# Mutating a nanobody against a Jannaschia SnoaL-like domain protein

Target, a SnoaL-like domain protein from Jannaschia (possibly a single domain of it): MTDTDTNTAAAALRAEVAAWMGALDGGDLEGVLACCHDDIVLANAGSPTDRGLGTMRECYAPRIADFDIRSGWDEETLVVHGGTGVVVGRYAVSMTPKDGGEIREIAGRVALTCVRGADGRWRMLADVDNT

Starting nanobody (VHH): QVQLVESGGGLVQPGGSLRLSCAASRSITFFDVMGWYRQAPGKERESVASHYTRDATKYADSVKGRFTISRDNAKNTVYLQMNSLKPEDTAVYYCTTRKILDEDESWGQGTQVTVSS

The predicted pose of the binder on its target:
């Protein structure tokens, strides 16, 4: 893989992370899932490790249905090696209940492991965070 | 420690408008929750408006539709546009900041708003 290919792959990975955040902010559940590998591992702070798109749907569908979501992202590092990419960053999420009530706050550091499929598209394979 | 400096207070007639500004001594980002509180004589401080990540905001019921909080992160400044002012809005207004999920807030010195009746 040449330096030019690595830079293009890194730009595509960065764009996929941005697309994921945009889908969350737009309440686009199918867009969120489209950024995920079928075998995605979800290991969020305070929750048991779980797997798969079904788990992602069960986790995100109620949030998107009940809240207006606004997210912020600060990329700390991005590494591409072949078909594997790792993105580490800090995130902040404000969840405004659609029915009114207290805004819920979520923040932390996340490590995203992404893999490039045969179609050339990056998908998240692991989403591991802490606070 | 972050320093917050409010400005734009003063004396205004009922029905008038004022725009408060708060300059922060450090960069503010979407990881910072910015807010305005007020305290009238003999009363406890109350939250007026808060600005969260991006454009997420919250207002006290007594000011909804009349006050607007906004921020300019490039200038490290948060604003409170106060319209249709009432004598009940007379108070010292304080700018605040905290990190998201953090309970410890930093406070400015305050600026007096007086709405004459």
């Amino acid at each position: 893989m040449t330096d030019t290919d690595t830079n293009t792959a890194a730009a595509a990975l960065r764009a996929e992370v941005a697309a994921w955040m945009g889908a969350l902010d737009g309440g686009d559940l199918e867009g969120v899932l489209a950024c995920c590998h079928d075998d995605i591992v979800l290991a969020n702070a305070g929750s048991p490790t779980d797997r798969g798109l079904g788990t992602m749907r069960e986790c995100y569908a109620p949030r998107i249905a009940d809240f207006d979501i606004r997210s912020g992202w600060d990329e700390e590092t991005l590494v591409v090696h072949g078909g594997t990419g790792v993105v580490v960053g800090r995130y902040a999420v404000s969840m405004t209940p659609k029915d009114g009530g207290e805004i819920r706050e979520i923040a932390g550091r996340v490590a995203l492991t992404c893999v490039r499929g045969a179609d050339g598209r990056w998908r998240m394979l692991a989403d591991v965070d802490n606070t | 420690q972050v320093q917050l400096v409010e400005s734009g207070g003063g004396l205004v007639q009922p029905g008038g408008s004022l725009r408060l500004s708060c300059a922060a001594s450090r960069s503010i980002t979407f990881f910072d929750v910015m807010g305005w509180y007020r305290q009238a004589p003999g009363k406890e401080r109350e939250s007026v408006a808060s600005h969260y990540t991006r454009d997420a905001t919250k207002y006290a019921d007594s000011v909804k539709g009349r006050f607007t909080i906004s921020r300019d992160n490039a200038k490290n400044t948060v604003y409170l546009q106060m319209n249709s002012l009432k004598p009940e809005d007379t108070a010292v207004y304080y700018c605040t900041t905290r990190k998201i999920l953090d309970e410890d807030e930093s406070w400015g010195q305050g600026t007096q708003v007086t709405v004459s009746s």

The site lay mainly on target strands, around R70 to D74, R90 to S94 and E105 to A107, with D25 in a helix and G101 and I103 in a loop. The nanobody met it with F30 and F31 of CDR1, Y52 to D55 and K58 of CDR2, and R98, I100 and L101 of CDR3.

Structures and binding effects alike were evaluated in silico, not measured. A script made each variant from the parent, the best design up to that point. Numbering is sequential along each chain rather than by an antibody scheme, and residues below belong to the nanobody unless marked as the target's.

## Variant 1: Y52N

Y52N was flagged as probably far looser than the parent in predicted binding. Y52 in CDR2 had rested against target I103 and E105, and with asparagine the nanobody could not be placed reliably. A small amide may be unable to cover the nonpolar surface that a ring can. The starting design remained the parent.

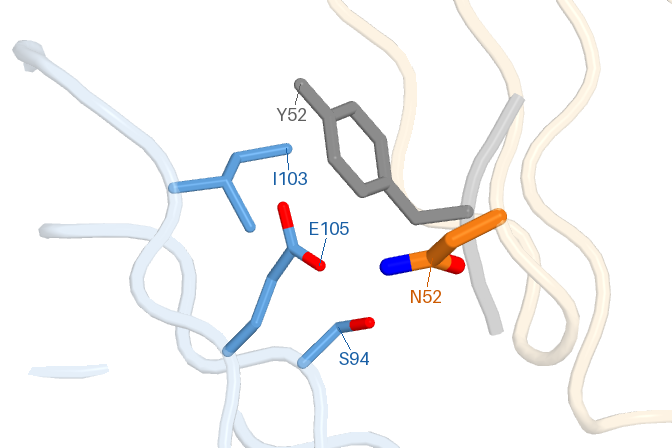
Y52N laid onto the parent's pose, with the old side chain gray, the new one orange and target S94, I103 and E105 blue. Throughout, dashed lines are the polar contacts of just the one model drawn; a bond that most other predictions lack is treated as absent in the text.

## Variant 2: F31G and Y52T

In silico, F31G with Y52T lowered the expected affinity sharply. F31 had lain across target D74, R90, Y91 and A92, and Y52 against target I103 and E105. Removing both rings plausibly cost much buried surface, but no dependable complex emerged and neither mutation's share could be separated. The pair was dropped.

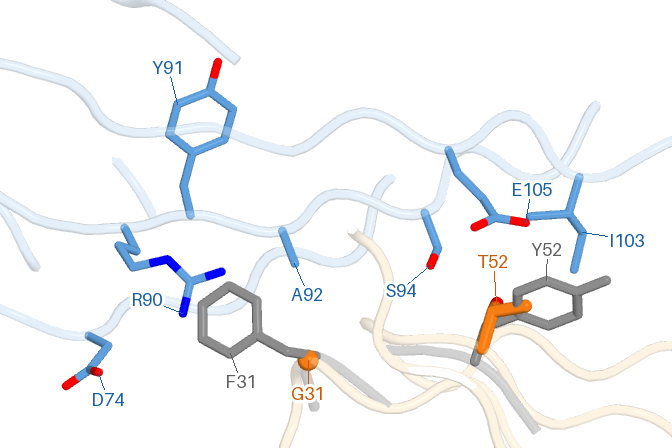
F31G and Y52T laid onto the parent's pose, near target D74, R90, A92, I103 and E105.

## Variant 3: T53G and R98Y

The T53G/R98Y variant's modelled engagement with the target faded greatly. T53 had touched target S71 and hydrogen-bonded to target S94, while R98 formed a salt bridge with target E105. Glycine offers no side chain and tyrosine no positive charge, so either could have mattered. The binding geometry was uncertain, and the parent stood.

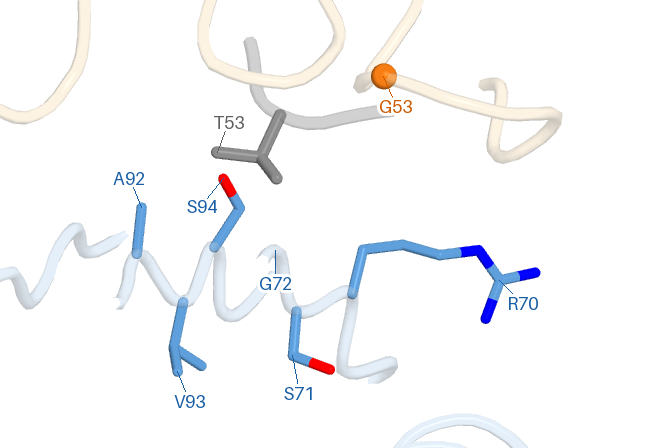
T53G beside target R70 to G72 and A92 to S94.

## Variant 4: D55E

The predicted interface for D55E was far worse than the parent's. D55 had formed a salt bridge with target R70. Glutamate keeps the charge but adds a methylene, which suggested that reach mattered here, although no trustworthy structure was available to confirm it. Aspartate stayed.

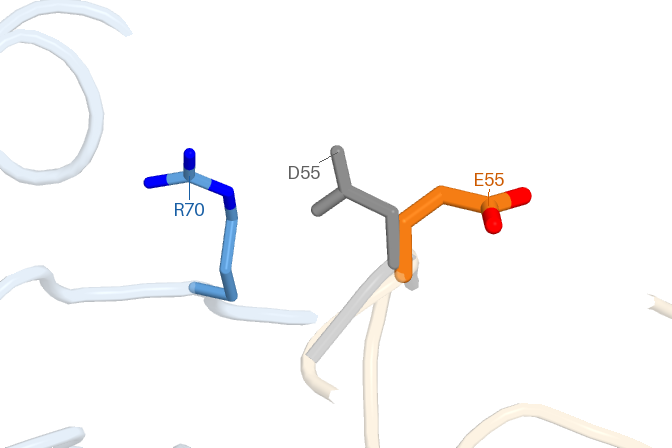
D55E beside target R70.

## Variant 5: R54K and L101Y

The R54K/L101Y variant was predicted to lose much of its affinity. R54 had paired with target D25, leaned on target R70 and S71, and hydrogen-bonded to the latter's backbone. L101 had contacted target E105 and A107, with a backbone hydrogen bond to the glutamate. Lysine preserves the charge, whereas tyrosine adds bulk and a hydroxyl. The complex was too uncertain to assign blame, and neither mutation was kept.

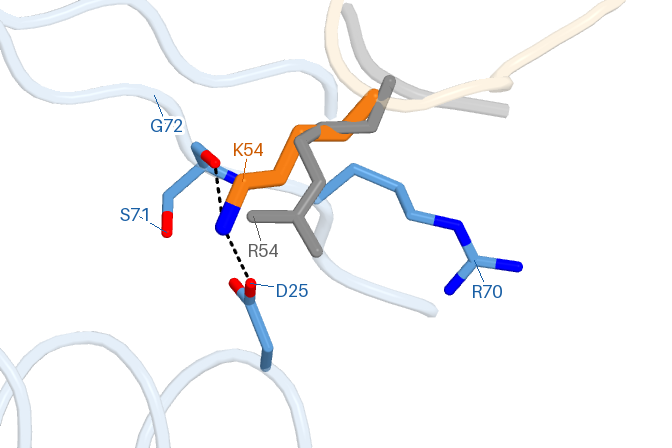
R54K with target D25, R70, S71 and G72.

## Variant 6: F30T

Modelling flagged F30T as probably much looser than the parent. F30 had lain over target G72, where the absence of a side chain lets a flat ring approach the strand. Short, branched threonine presumably could not fill that space. The variant had no convincing placement and was set aside.

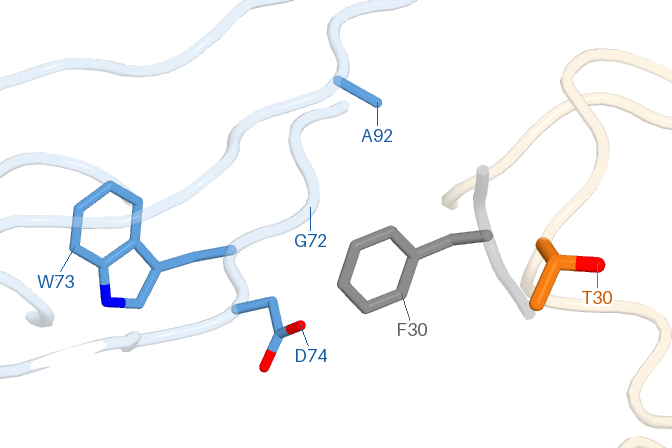
F30T laid onto the parent's pose, near target G72, W73, D74 and A92.

## Variant 7: I100T

In silico, I100T cut the expected affinity steeply. I100 in CDR3 had nestled against target A92 and E105. Threonine is branched like isoleucine but smaller and polar, so lost hydrophobic contact was a reasonable explanation, though the new geometry was unresolved. The starting design was still the parent.

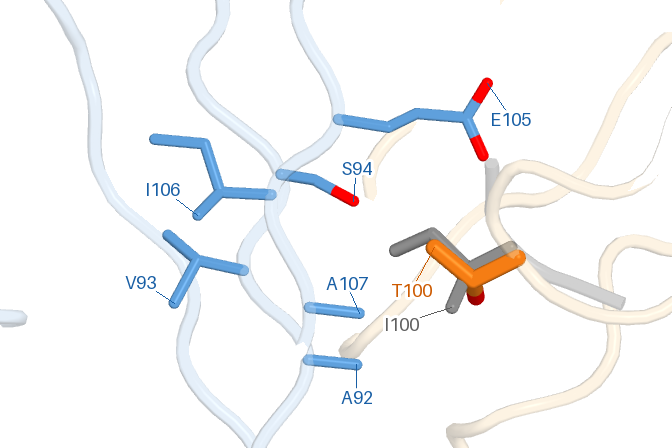
I100T with target A92 to S94 and E105 to A107.

## Variant 8: T53D, T57S and K58H

With T53D, T57S and K58H, predicted engagement with the target intensified. The mutated residues' own contacts did not explain this. D53 gave up threonine's contacts with target S71 and S94, H58 lost lysine's hydrogen bond to the backbone of target G101, and residue 57 only grazed target I103 before and after.

Elsewhere, F30 gained contact with target A92, and Y52 reached target S94 and hydrogen-bonded to target E105, while R54 stopped packing against target S71. The loops may have settled more favorably, but no single mutation could be credited. All three were carried into the new parent.

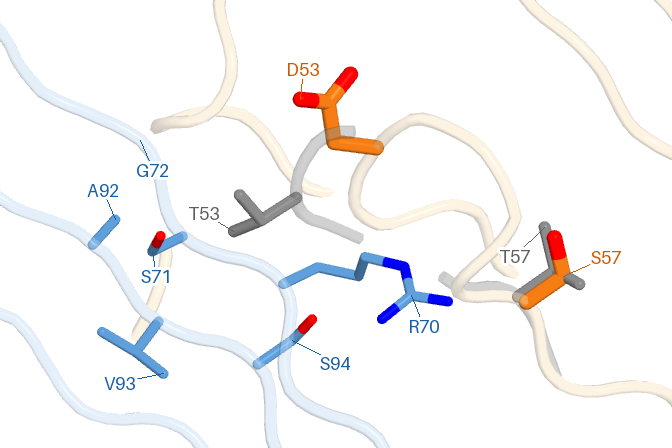
T53D and T57S with target R70 to G72 and A92 to S94.

## Variant 9: I100W

The computed interface for I100W was much poorer than the parent's. Isoleucine had fitted against target A92 and E105, and tryptophan gave no reliable arrangement. Together with I100T, this suggested a space suited to a medium-sized nonpolar side chain, with too little room for an indole. I100 was retained.

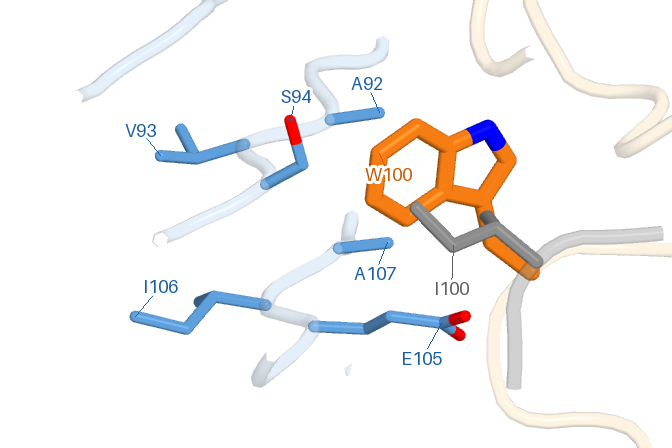
I100W with target A92 to S94 and E105 to A107.

## Variant 10: F31W and R54K

The F31W/R54K variant was predicted to gain affinity. W31 kept the ring contacts with target R90, Y91 and A92, reached target A107, and hydrogen-bonded to target D74, which phenylalanine had simply rested against. An indole offers both a broad face and an NH donor, a plausible match for a packing surface bordered by a carboxylate.

K54 preserved arginine's contacts with target D25, R70 and S71, although D55 lost its salt bridge to target R70. The contacts pointed toward W31, but its effect was not isolated. Lysine's acceptability here also cast suspicion on L101Y in variant 5, albeit in a different parent. Both F31W and R54K were carried forward.

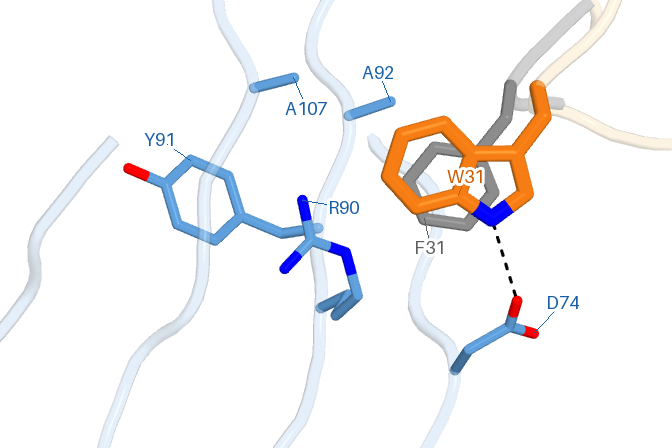
F31W with target D74, R90, Y91, A92 and A107.

## Variant 11: W31K, H58S and L101A

W31K with H58S and L101A was flagged in modelling as probably far looser than the parent. K31 made a salt bridge with target D74 but gave up target R90, Y91, A92 and A107. H58 had settled against target I103 in this parent, and serine only brushed it. A101 kept its backbone hydrogen bond and packing with target E105 but no longer reached target A107. One new charge pair apparently could not repay the packing lost across three loops, and the parent was unchanged.

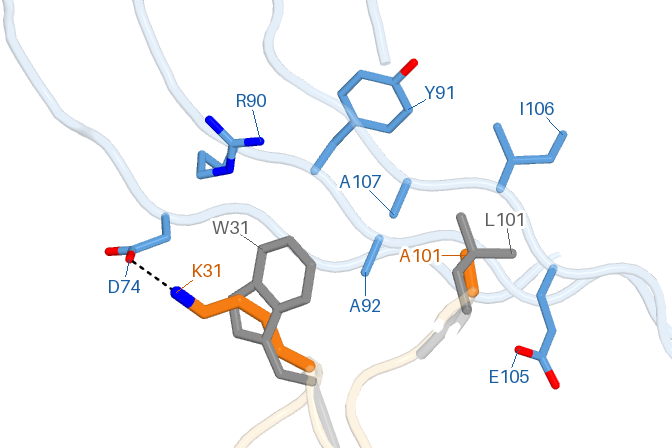
W31K and L101A with target D74, R90 to A92 and E105 to A107.

## Variant 12: F30R, V33L and D53N

In silico, F30R, V33L and D53N together greatly reduced the expected affinity. F30 by then covered target G72, W73, D74 and A92, whereas V33 only skimmed target E105 and D53 scarcely met target R70. Replacing the ring with a flexible cation was the likeliest cause, but that remained a guess with three changes and no credible complex. None was kept.

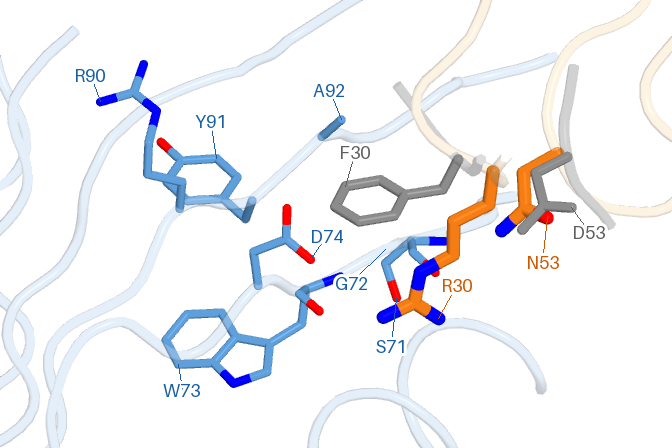
F30R and D53N laid onto the parent's pose, near target S71 to D74 and R90 to A92.

## Variant 13: K54Q and R98T

The K54Q/R98T variant's computed engagement fell away steeply. K54 had paired with target D25, and R98 with target E105. Neutral replacements can form neither salt bridge, which probably explained the loss, though the nanobody's position was uncertain and the two effects were inseparable. The parent kept both charges.

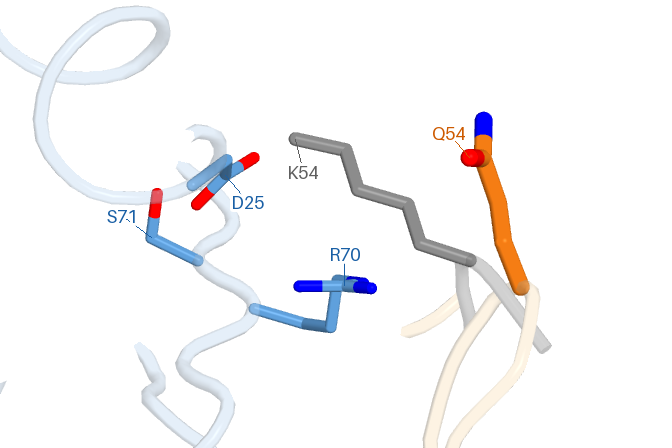
K54Q laid onto the parent's pose, near target D25, R70 and S71.

## Variant 14: D53Q, K54V and I100L

The modelled interface for D53Q, K54V and I100L was far worse than the parent's. D53 had made little contact, but valine removed the charge facing target D25, and leucine shifted the branch point that lay near target A92 and E105. No reliable structure distinguished these possible causes, and the variant was discarded.

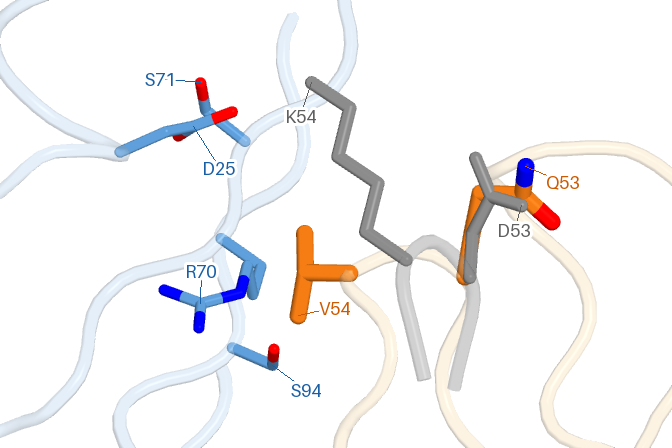
K54V and D53Q laid onto the parent's pose, near target D25, R70, S71 and S94.

## Variant 15: F30L and Y52K

The F30L/Y52K variant was expected to lose a great deal of affinity. F30 had covered the patch around target G72, while Y52 contacted target S94, I103 and E105 and hydrogen-bonded to that glutamate. Lysine could in principle pair with the acid, but no well-defined complex appeared. As in variant 2, losing two rings seemed costly, and the parent stood.

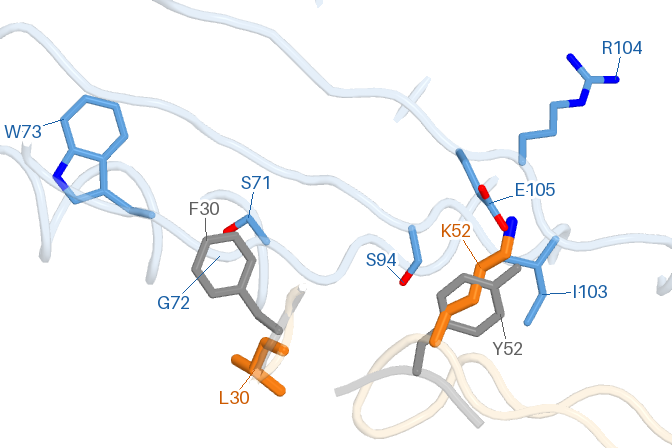
F30L and Y52K laid onto the parent's pose, near target G72, W73, S94, I103 and E105.

## Variant 16: D53I

D53I was flagged as probably tighter than the parent in predicted binding. Where aspartate had hardly reached target R70, isoleucine packed against target R70, S71, A92, V93 and S94 and restored the backbone hydrogen bond to target S94. D55 regained its salt bridge with target R70, which A56 now touched too. In exchange, Y52 lost its contact with target S94 and its hydrogen bond to target E105.

Isoleucine is β-branched like the original threonine, and its larger nonpolar surface probably helped it span the two strands. This variant became the parent.

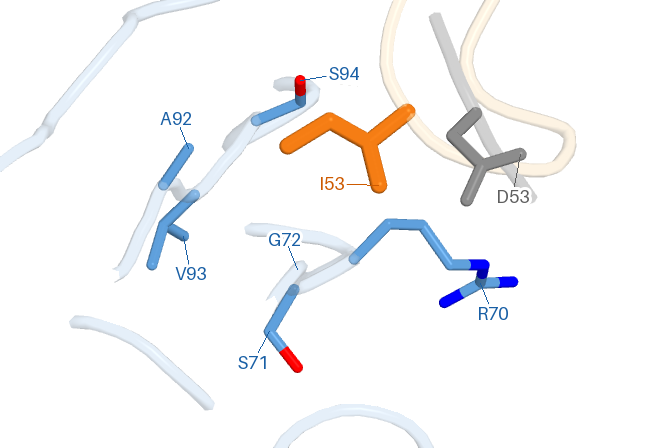
D53I with target R70 to G72 and A92 to S94.

## Variant 17: F30L

In silico, F30L alone lowered the expected affinity. Leucine still touched target G72 but lost target W73, D74 and A92. I53 also stopped packing against target S94, while I100 gained target A107. Hydrophobicity alone seemed insufficient to replace the ring's breadth, so F30 stayed.

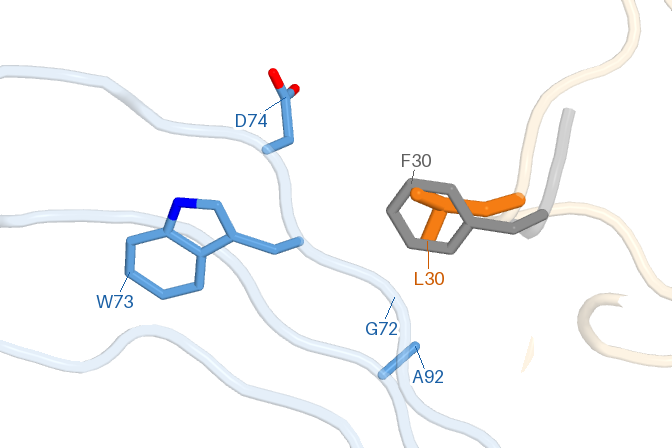
F30L with target G72, W73, D74 and A92.

## The resulting design

Variant 16 was the best overall. It carried F31W, T53I, R54K, T57S and K58H relative to the start, and its confidently modelled interface was predicted to be far better.

Final nanobody: QVQLVESGGGLVQPGGSLRLSCAASRSITFWDVMGWYRQAPGKERESVASHYIKDASHYADSVKGRFTISRDNAKNTVYLQMNSLKPEDTAVYYCTTRKILDEDESWGQGTQVTVSS

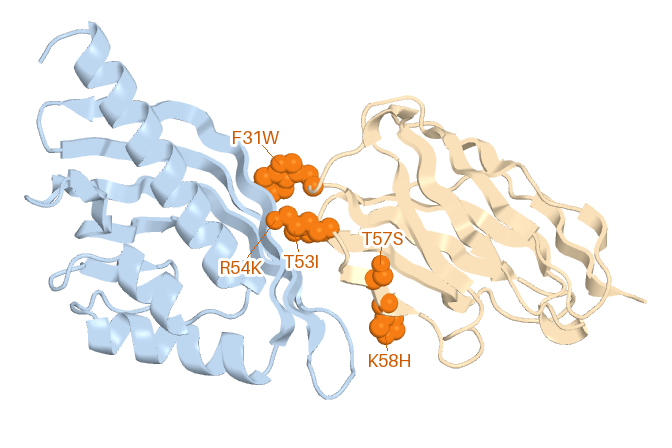
The final complex, with the target pale blue, the nanobody pale orange and side chains that differ from the start as orange spheres.

## What this target wants from a binder

The predictions favored broad rings and branched nonpolar side chains over the target's strands. In CDR1, that meant phenylalanine at 30 over target G72, and tryptophan at 31 across target R90 to A92 with a hydrogen bond to target D74. In CDR2, they favored tyrosine at 52 against target I103 and E105, and isoleucine at 53 spanning two strands. In CDR3, isoleucine suited 100, while leucine at 101 reached target A107, though it was never varied alone.

The favored design also held three salt bridges: a cation at 54, where lysine or arginine could pair with target D25, aspartate at 55 for target R70, and arginine at 98 for target E105. Support for 54 and 98 came only from combined mutations. Positions 57 and 58 made little direct contact in the final model.

The predictions argued against replacing the rings at 30, 31 or 52 with nonaromatic side chains, neutralizing the two cations, lengthening D55 to glutamate, or making 100 either small and polar or very bulky.